Improving an antibody against a DUF1778 domain-containing protein

The target is a DUF1778 domain-containing protein from Betaproteobacteria, and the sequence used here may be a single domain of it.

Target sequence: MTASTEISERAMAVVGESTGTFMLGKELDILMAERARLLKVAGAAAQFVALMESRALPQSVATEAELLAETVNALPEDTLRDALASITRAK

Starting antibody Fv: VH: EVQLVQSGAEVKKPGSSVKVSCKASGGISRLSVISWVRQAPGQGLEWMGAIVLINGVTNYAQKFQGRVTITADESTSTAYMELSSLRSEDTAVYYCARRRIGKRNLQYWGQGTLVTVSS VL: NFMLTQPHSVSESPGKTVTISCTRSSGSITSSYVQWYQQRPGSAPTTVIYENNKRPSGVPDRFSGSIDSSSNSASLTISGLKTEDEADYYCQSDDSETNYIIFGGGTKLTVL

Predicted complex (target, then binder):
């Protein structure tokens, strides 16, 4: 290993570390965007389940409605709060 | 765990109103439906109405329509039931009970609040 | 808009089995879930059966629930009766059109 080779290896390590931090930032941005879209689905689902308290549904969708209620009820409270906030209606 | 703690006993005159509170000591999920159920001395359970916390929609038993108002304050995790135009036959223990949307089990009950209506 | 009818009282000896019936007056018993609540004197009700035949955590397996569509009824069965089972028992269902909660009239269980 020459001194030039060691300098190159250290430089590649620094670039690798900076590239790793950049890629983590990009992955986080992607995950946050996906989370935002899923929160809207979850919020809409929660509102729909709440409306079932005041409306009868056709028996033909009873199984799907029960599954939706189960999955909504499994949401952590903080996630539910964010989900409901994400679907705020326009005036 | 989740505990529902209700306000204390009240003695009321006919024609007046009563407002009973029900606080969830561990906080209350927005997926909750709060029902109010009363029980006259020596008698059975009678459902009065409910509120869905997500959207604030209420559903009142026909017998109480026009006399009962059920509300909730999310910031304090407290539900309220107000019954107006009290009569002696409204003497009862008033319970709050919680279920979740899409579920039918009244899983948690408050300790009950005795309301006595007498002259 | 239906009624749930229970026997006013039942009694049985410790160690024996009792069944409490809950008959729906109109519409099918199978159109909504049935819950069962136990209420001891001076206390709030507690769930012993939900969704027809499920037990909450902490409820002994000697408590069981069933549905009989031919008689349009639900039943609570308590085997191996203990004196602490002495209480009032209420069945409950809901009207799927109105979402009203309907309670049965209640059954006083005496263990002697």

The site is largely helical. It combines the nonpolar side chains of Ala46, Val49, Ala50, Val72, Leu80 and Leu84 with the polar Asn73 and the acidic Glu53, Glu66 and Glu77. All three heavy-chain CDR loops touch it, with help from CDR-L1 and CDR-L3. Numbering is sequential along each chain. Antibody residues are marked heavy or light, and unmarked residues belong to the target.

All structures and effects on binding are computed, and none has been tested by experiment. Each round mutates the baseline, meaning the best design so far.

1. The first round combines heavy I54R, heavy R100S and light E97D. Heavy Ile54 in CDR-H2 rests against Ala46, Ala50 and Leu84, heavy Arg100 in CDR-H3 hydrogen-bonds to Asn73, and light Glu97 grazes Ala56. The combination is predicted to be strongly deleterious and is discarded. The model cannot place the variant reliably, so its contacts are unknown. Putting a charge into a nonpolar patch and shortening the side chain that reaches Asn73 are both plausible costs.

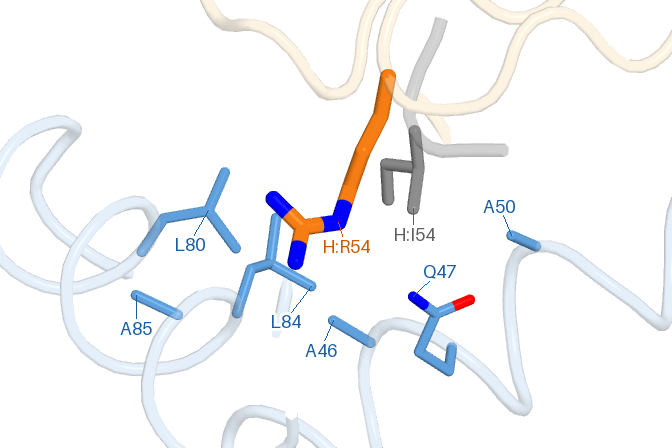
Heavy I54R, overlaid on the earlier design's pose, with the old side chain in gray, the new one in orange and target residues including Ala46, Ala50 and Leu84 in blue. Only one of the repeated predictions is pictured each time, with dashes for its possible hydrogen bonds; the discussion ignores those that don't recur across predictions.

2. Heavy S29Q lengthens a CDR-H1 serine that hydrogen-bonds to Glu77, while heavy K103H replaces a CDR-H3 lysine at the fringe of Glu70 and Asn73. Predicted affinity decreases, and the starting design remains the baseline. No dependable binding pose emerges, so contacts cannot explain the decline.

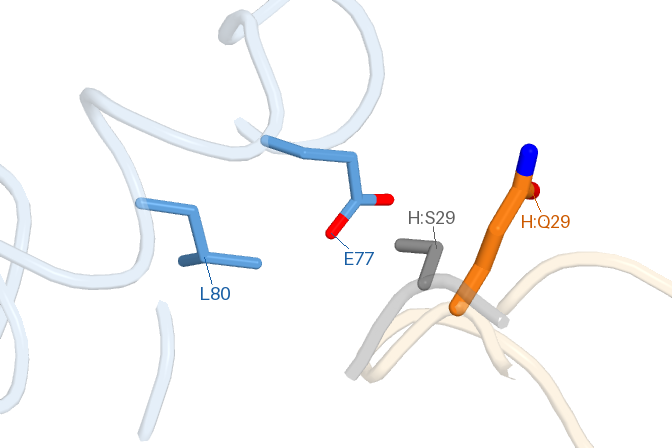
Heavy S29Q beside target Glu77 and Leu80.

3. Heavy L31Y and heavy I54M alter two hydrophobic residues. Heavy Leu31 lies against Val72, Asn73 and Leu80, and heavy Ile54 covers Ala46, Ala50 and Leu84. The variant is expected to be a much weaker binder and is dropped. Its pose is uncertain, but a bulky tyrosine or a long, flexible methionine may fit these surfaces poorly.

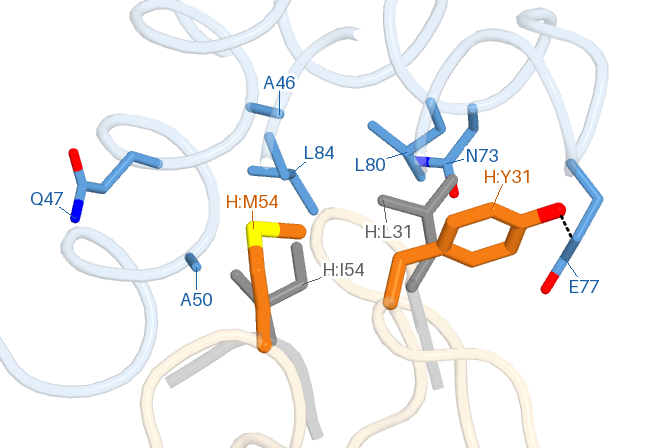
Heavy L31Y and I54M with target Ala46, Ala50, Asn73, Leu80 and Leu84.

4. This round introduces heavy R30L, light S96R and light N99T. Heavy Arg30 bonds to Glu77 through its backbone. In CDR-L3, light Ser96 skims Ala56, and light Asn99 touches Glu53 and hydrogen-bonds to its backbone. The predicted effect is positive, and all three mutations enter the baseline. Heavy Leu30 keeps the backbone bond and leans on Arg81, light Arg96 hydrogen-bonds to Gln59, and light Thr99 adds contact with Ser54. Heavy Glu74 in the framework also gains a salt bridge to Arg81. Removing a positive charge near Arg81 may help, though no mutation can be credited alone.

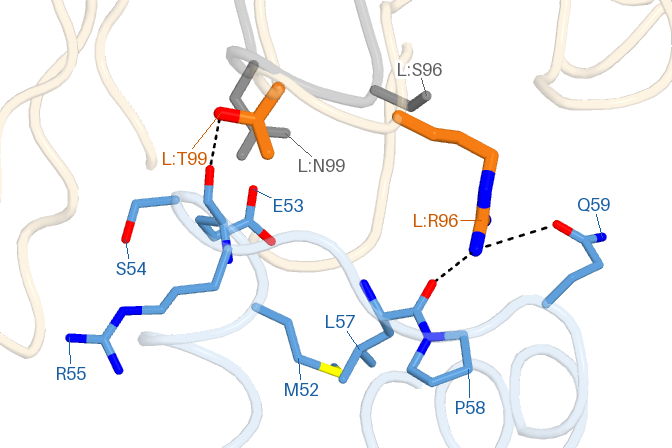
Light N99T and S96R near target Glu53, Ser54 and Gln59.

5. Heavy R100H and heavy G102N both fall in CDR-H3, where the arginine hydrogen-bonds to the side chain and backbone of Asn73 and the glycine backbone bonds to Glu53. The pair is predicted to be deleterious and is not kept. Heavy Asn102 preserves the backbone bond and reaches Glu66 and Ala69, but heavy His100 has no stable contact with the target. Letting go of Asn73 at this position may outweigh those additions.

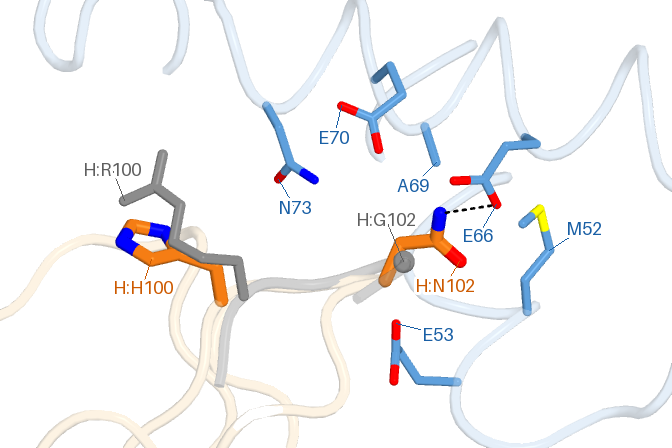
Heavy G102N and R100H with target Glu53, Glu66, Ala69 and Asn73.

6. Heavy V52R replaces a CDR-H2 valine that sits against Ala50 and Glu53, and heavy R99K replaces a CDR-H3 arginine salt-bridged to Glu53. Predicted affinity decreases, so the baseline stands. Heavy Lys99 retains the bridge, and heavy Arg52 bonds to the Glu53 backbone. However, heavy Val33, heavy Arg104 and light Thr99 each lose an interaction with Glu53, suggesting that the pair disturbs a crowded arrangement around this glutamate.

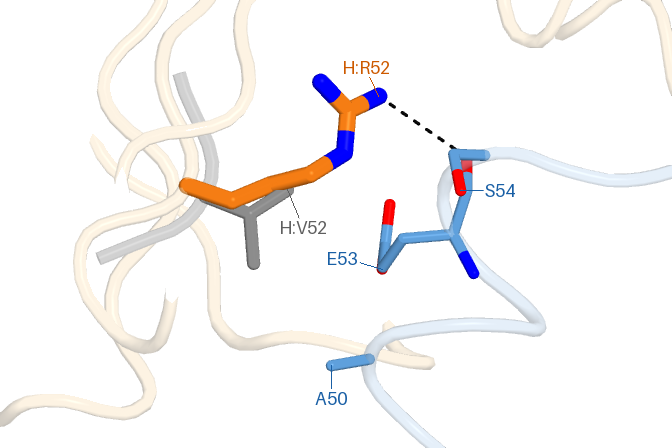
Heavy V52R beside target Ala50, Glu53 and Ser54.

7. Heavy V52Y and heavy R104Y put tyrosines in place of the same valine and of another CDR-H3 arginine paired with Glu53. The predicted effect is strongly negative, and both are discarded. Each tyrosine hydrogen-bonds to Glu53, but that salt bridge is gone, heavy Val33 and heavy Ile101 lose their packing against Glu53, and heavy Arg100 releases the Asn73 backbone. The large rings probably displace their neighbors, at a cost that new contacts elsewhere do not repay.

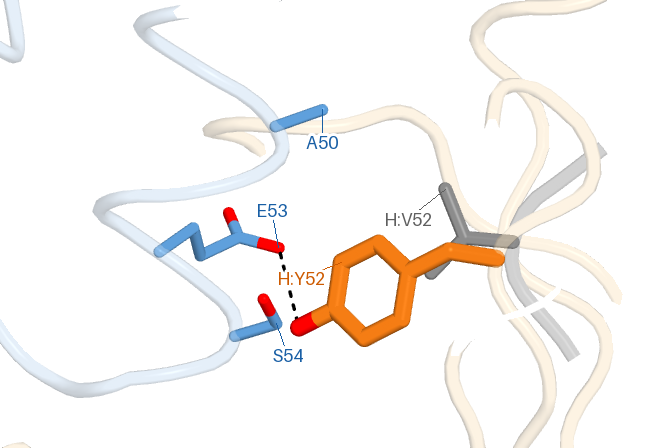
Heavy V52Y beside target Ala50, Glu53 and Ser54.

8. Heavy S29D and heavy L30I change adjacent CDR-H1 residues. The serine hydrogen-bonds to Glu77, as does the backbone of the leucine, which also contacts Arg81. This design is expected to be a weaker binder and is set aside. Heavy Asp29 brings a negative charge close to Glu77, while heavy Ile30 contacts Leu80 and Leu84 and lacks the backbone bond. Repulsion between the carboxylates is a likely contributor.

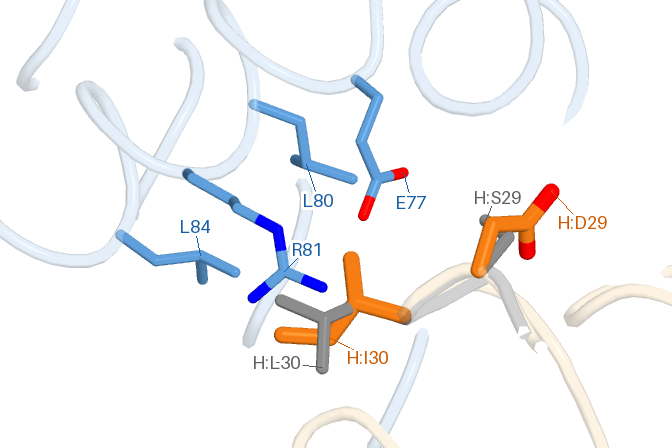
Heavy L30I and S29D with target Glu77, Leu80, Arg81 and Leu84.

9. Heavy V33F and light T99R enlarge two residues that touch Glu53. The threonine also bonds to that residue's backbone and contacts Ser54. The change is predicted to be neutral, and the baseline is retained. Heavy Phe33 still meets Glu53, while light Arg99 moves its hydrogen bond to the Met52 backbone and adds contact with Arg55. The larger side chains seem to trade one set of interactions for a comparable one.

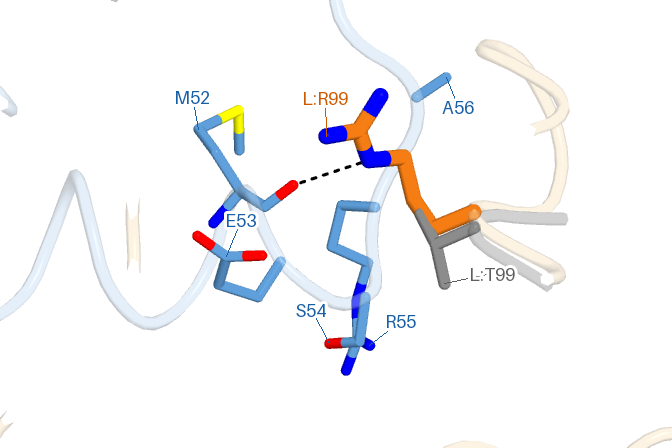
Light T99R near target Met52, Glu53, Ser54 and Arg55.

10. Next come heavy I101L and light R96Y. Heavy Ile101 nestles against Val49 and Glu53 and bonds to Asn73 through its backbone, and light Arg96 hydrogen-bonds to Gln59. The predicted effect is negative, and neither is kept. Heavy Leu101 maintains its contacts and adds Ala50, but light Tyr96 only brushes Ser54 and Ala56. The lost Gln59 bond may matter, as may interactions lost by heavy Val33, heavy Val52 and light Thr99.

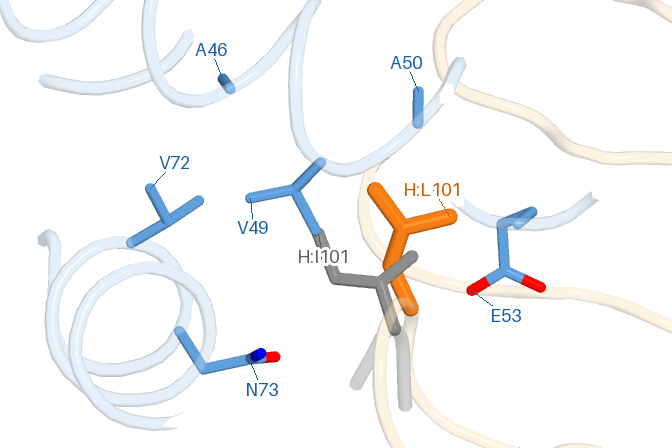
Heavy I101L with target Val49, Ala50, Glu53 and Asn73.

11. Heavy R104K exchanges a salt-bridge partner of Glu53, and light E97I replaces a glutamate in marginal contact with Ala56. Predicted affinity is essentially unchanged, so the baseline stays. Heavy Lys104 forms the same bridge, and light Ile97 remains peripheral. Either positive side chain appears able to serve at heavy position 104.

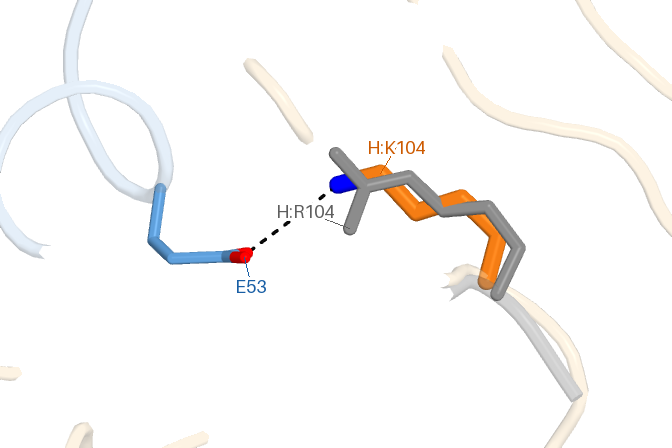
Heavy R104K beside target Glu53.

12. Heavy L30M and heavy G102R replace the leucine against Arg81 and the CDR-H3 glycine, whose backbones bond to Glu77 and Glu53, respectively. Together they are predicted to be deleterious and are dropped. Both backbone bonds survive, and heavy Met30 adds contact with Leu84. Heavy Arg102 lies along Val49, Met52 and Ala69 and forms a salt bridge with Glu66. These gains do not explain the result, although partly burying a charged side chain could carry a cost.

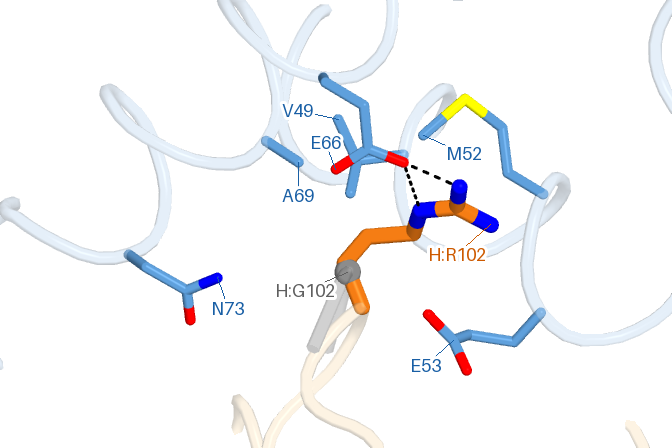
Heavy G102R among target Val49, Met52, Glu53, Glu66 and Ala69.

13. Heavy L31T and heavy R100K both border Asn73. The leucine touches it along with Val72 and Leu80, and the arginine hydrogen-bonds to its side chain and backbone. Predicted affinity increases, making this the new baseline. Heavy Thr31 gives up Leu80 but hydrogen-bonds to Asn73, heavy Lys100 rests against Asn73 without the arginine's bonds, and heavy Ile101 gains contact with Val72. The two smaller side chains may let the loops settle more comfortably around the asparagine.

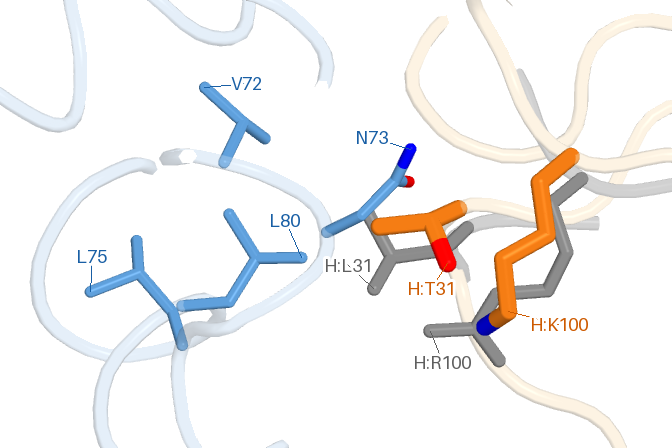
Heavy L31T and R100K with target Val72, Asn73 and Leu80.

14. This round combines heavy N55V, heavy V57A and light Y33A. In CDR-H2, heavy Asn55 contacts Ala50 and heavy Val57 grazes Ser54. In CDR-L1, light Tyr33 lies against Glu66 and hydrogen-bonds to it. The variant is expected to be a weaker binder and is not adopted. Heavy Val55 touches Gln47, Ala50 and Leu51, heavy Ala57 stays marginal, and light Ala33 makes no lasting contact. Losing the tyrosine's hold on Glu66 is a plausible cause.

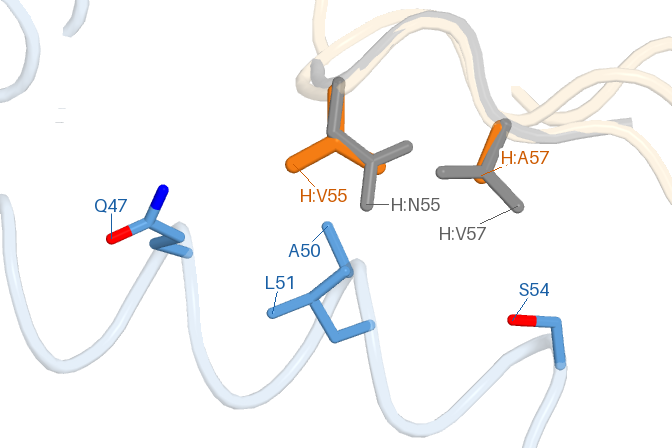
Heavy N55V and V57A near target Gln47, Ala50, Leu51 and Ser54.

15. Heavy V52T alters the valine against Ala50 and Glu53, and heavy G102L adds a side chain to the glycine whose backbone bonds to Glu53. The pair is predicted to be beneficial and joins the baseline. Heavy Leu102 keeps that bond and fits against Met52, Glu53, Ala65, Glu66 and Ala69. Heavy Thr52 preserves the valine's contacts, while nearby heavy Asn55 gains hydrogen bonds to Ser54 and the Ala50 backbone. Heavy Arg104 leaves Glu53 and is now paired with Glu66. Leucine probably covers a partly nonpolar surface without burying a polar group, though the CDR-H2 changes may also contribute.

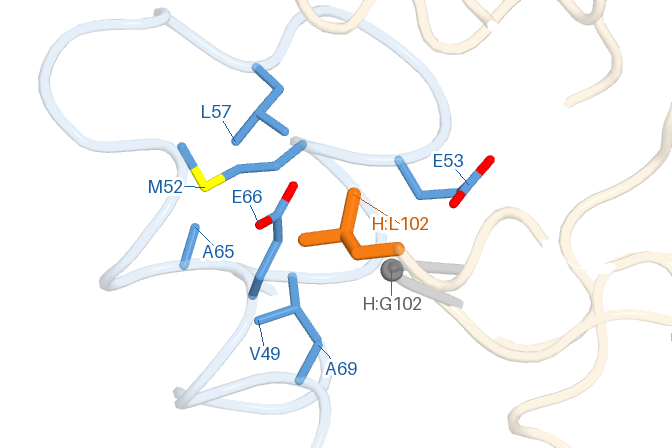
Heavy G102L among target Met52, Glu53, Ala65, Glu66 and Ala69.

16. The mutations here are heavy L30Y, heavy R99S and heavy I101E. The leucine contacts Arg81, the arginine forms a salt bridge with Glu53, and the isoleucine sits on Val49. Predicted affinity decreases sharply, and the baseline is unchanged. Heavy Tyr30 adds a hydrogen bond to Arg81, but heavy Ser99 has no persistent contact, and heavy Glu101 puts a charge against Val49 and Ala50. Heavy Asn55 also loses its hydrogen bonds. Although heavy Arg104 returns to Glu53, the missing arginine and a carboxylate in nonpolar surroundings are likely costs.

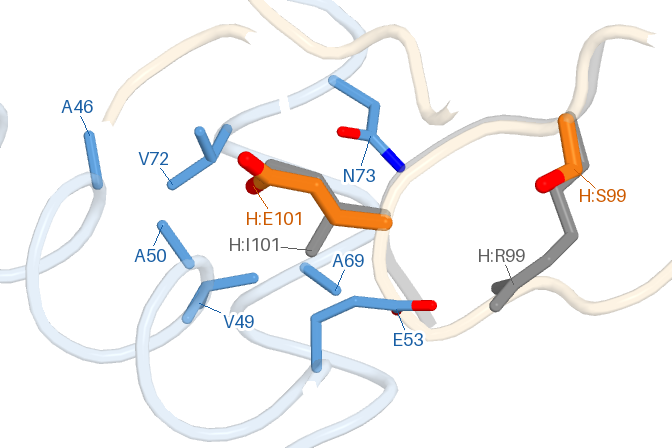
Heavy I101E and R99S with target Val49, Ala50, Glu53 and Asn73.

17. Heavy K100N, heavy R104Y and light R96F each remove a positive charge. In the current baseline, heavy Lys100 touches Asn73, both arginines form salt bridges with Glu66, and light Arg96 also contacts Ala62. The predicted effect is negative, so none is kept. Heavy Asn100 still meets Asn73, heavy Tyr104 hydrogen-bonds to Glu66, and light Phe96 rests on Leu57. These neutral contacts seem an incomplete substitute for charge pairing with Glu66.

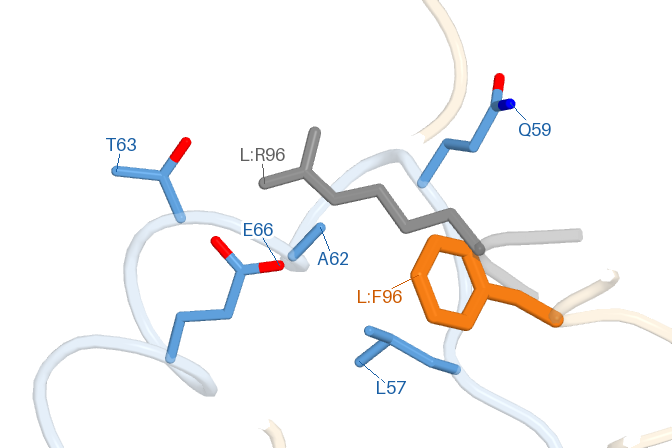
Light R96F near target Leu57, Ala62 and Glu66.

18. Heavy K100N is now paired with light R96A, replacing the lysine on Asn73 and the arginine on Ala62 and Glu66. This variant is expected to be a much weaker binder and is discarded. Heavy Asn100 maintains contact with Asn73, but light Ala96 scarcely reaches Arg55 and Ala56, and heavy Asn55 and heavy Val57 lose their interactions with Ser54. Removing a salt bridge with little packing in its place may explain much of the drop, though the lysine mutation could share the blame.

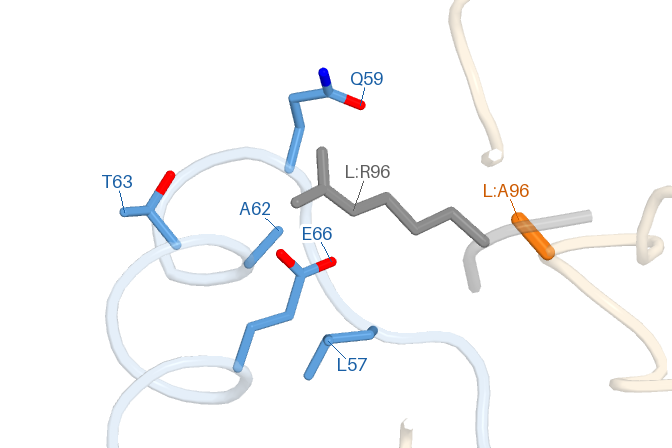
Light R96A near target Leu57, Ala62 and Glu66.

The best design overall is the baseline from round 15, which is predicted to be a much stronger binder than the starting antibody and has a confidently modeled interface. It carries heavy R30L, L31T, V52T, R100K and G102L, together with light S96R and N99T.

Final design: VH: EVQLVQSGAEVKKPGSSVKVSCKASGGISLTSVISWVRQAPGQGLEWMGAITLINGVTNYAQKFQGRVTITADESTSTAYMELSSLRSEDTAVYYCARRKILKRNLQYWGQGTLVTVSS VL: NFMLTQPHSVSESPGKTVTISCTRSSGSITSSYVQWYQQRPGSAPTTVIYENNKRPSGVPDRFSGSIDSSSNSASLTISGLKTEDEADYYCQSDDRETTYIIFGGGTKLTVL

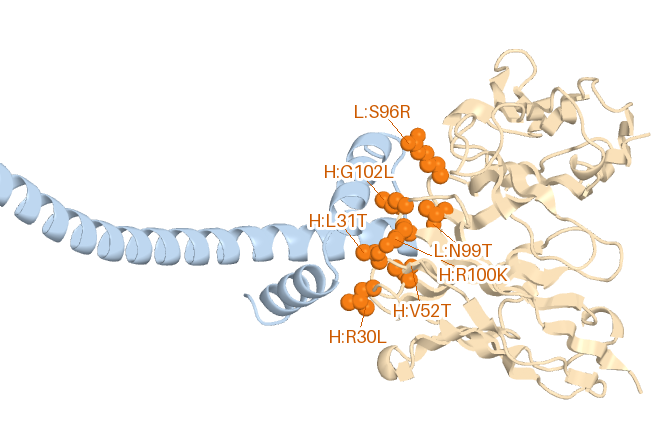
The final complex, with the target in pale blue, the antibody in pale orange and side chains that differ from the start as orange spheres.

For this target, the predictions favor positive side chains facing the central glutamates: heavy Arg99 at Glu53, and heavy Arg104 and light Arg96 at Glu66. They favor aliphatic residues for packing, with heavy Ile54 on Ala46, Ala50 and Leu84, heavy Ile101 on Val49, heavy Leu102 on Met52, Ala65 and Ala69, and heavy Leu30 along Arg81. Small polar residues suit the positions in between, namely heavy Ser29 at Glu77, heavy Thr52 and light Thr99 around Glu53, and heavy Thr31, which meets Asn73 together with heavy Lys100.

The predictions disfavor an acid beside Glu77, charges at heavy positions 54, 101 and 102, bulky residues at heavy positions 31 and 52, and removal of the positive partners of Glu53 and Glu66. Because every round changes several residues, these preferences are inferences from combinations. Added contacts alone often fail to raise predicted affinity, so each new side chain is best judged by its chemical match to the target and by what its neighbors lose.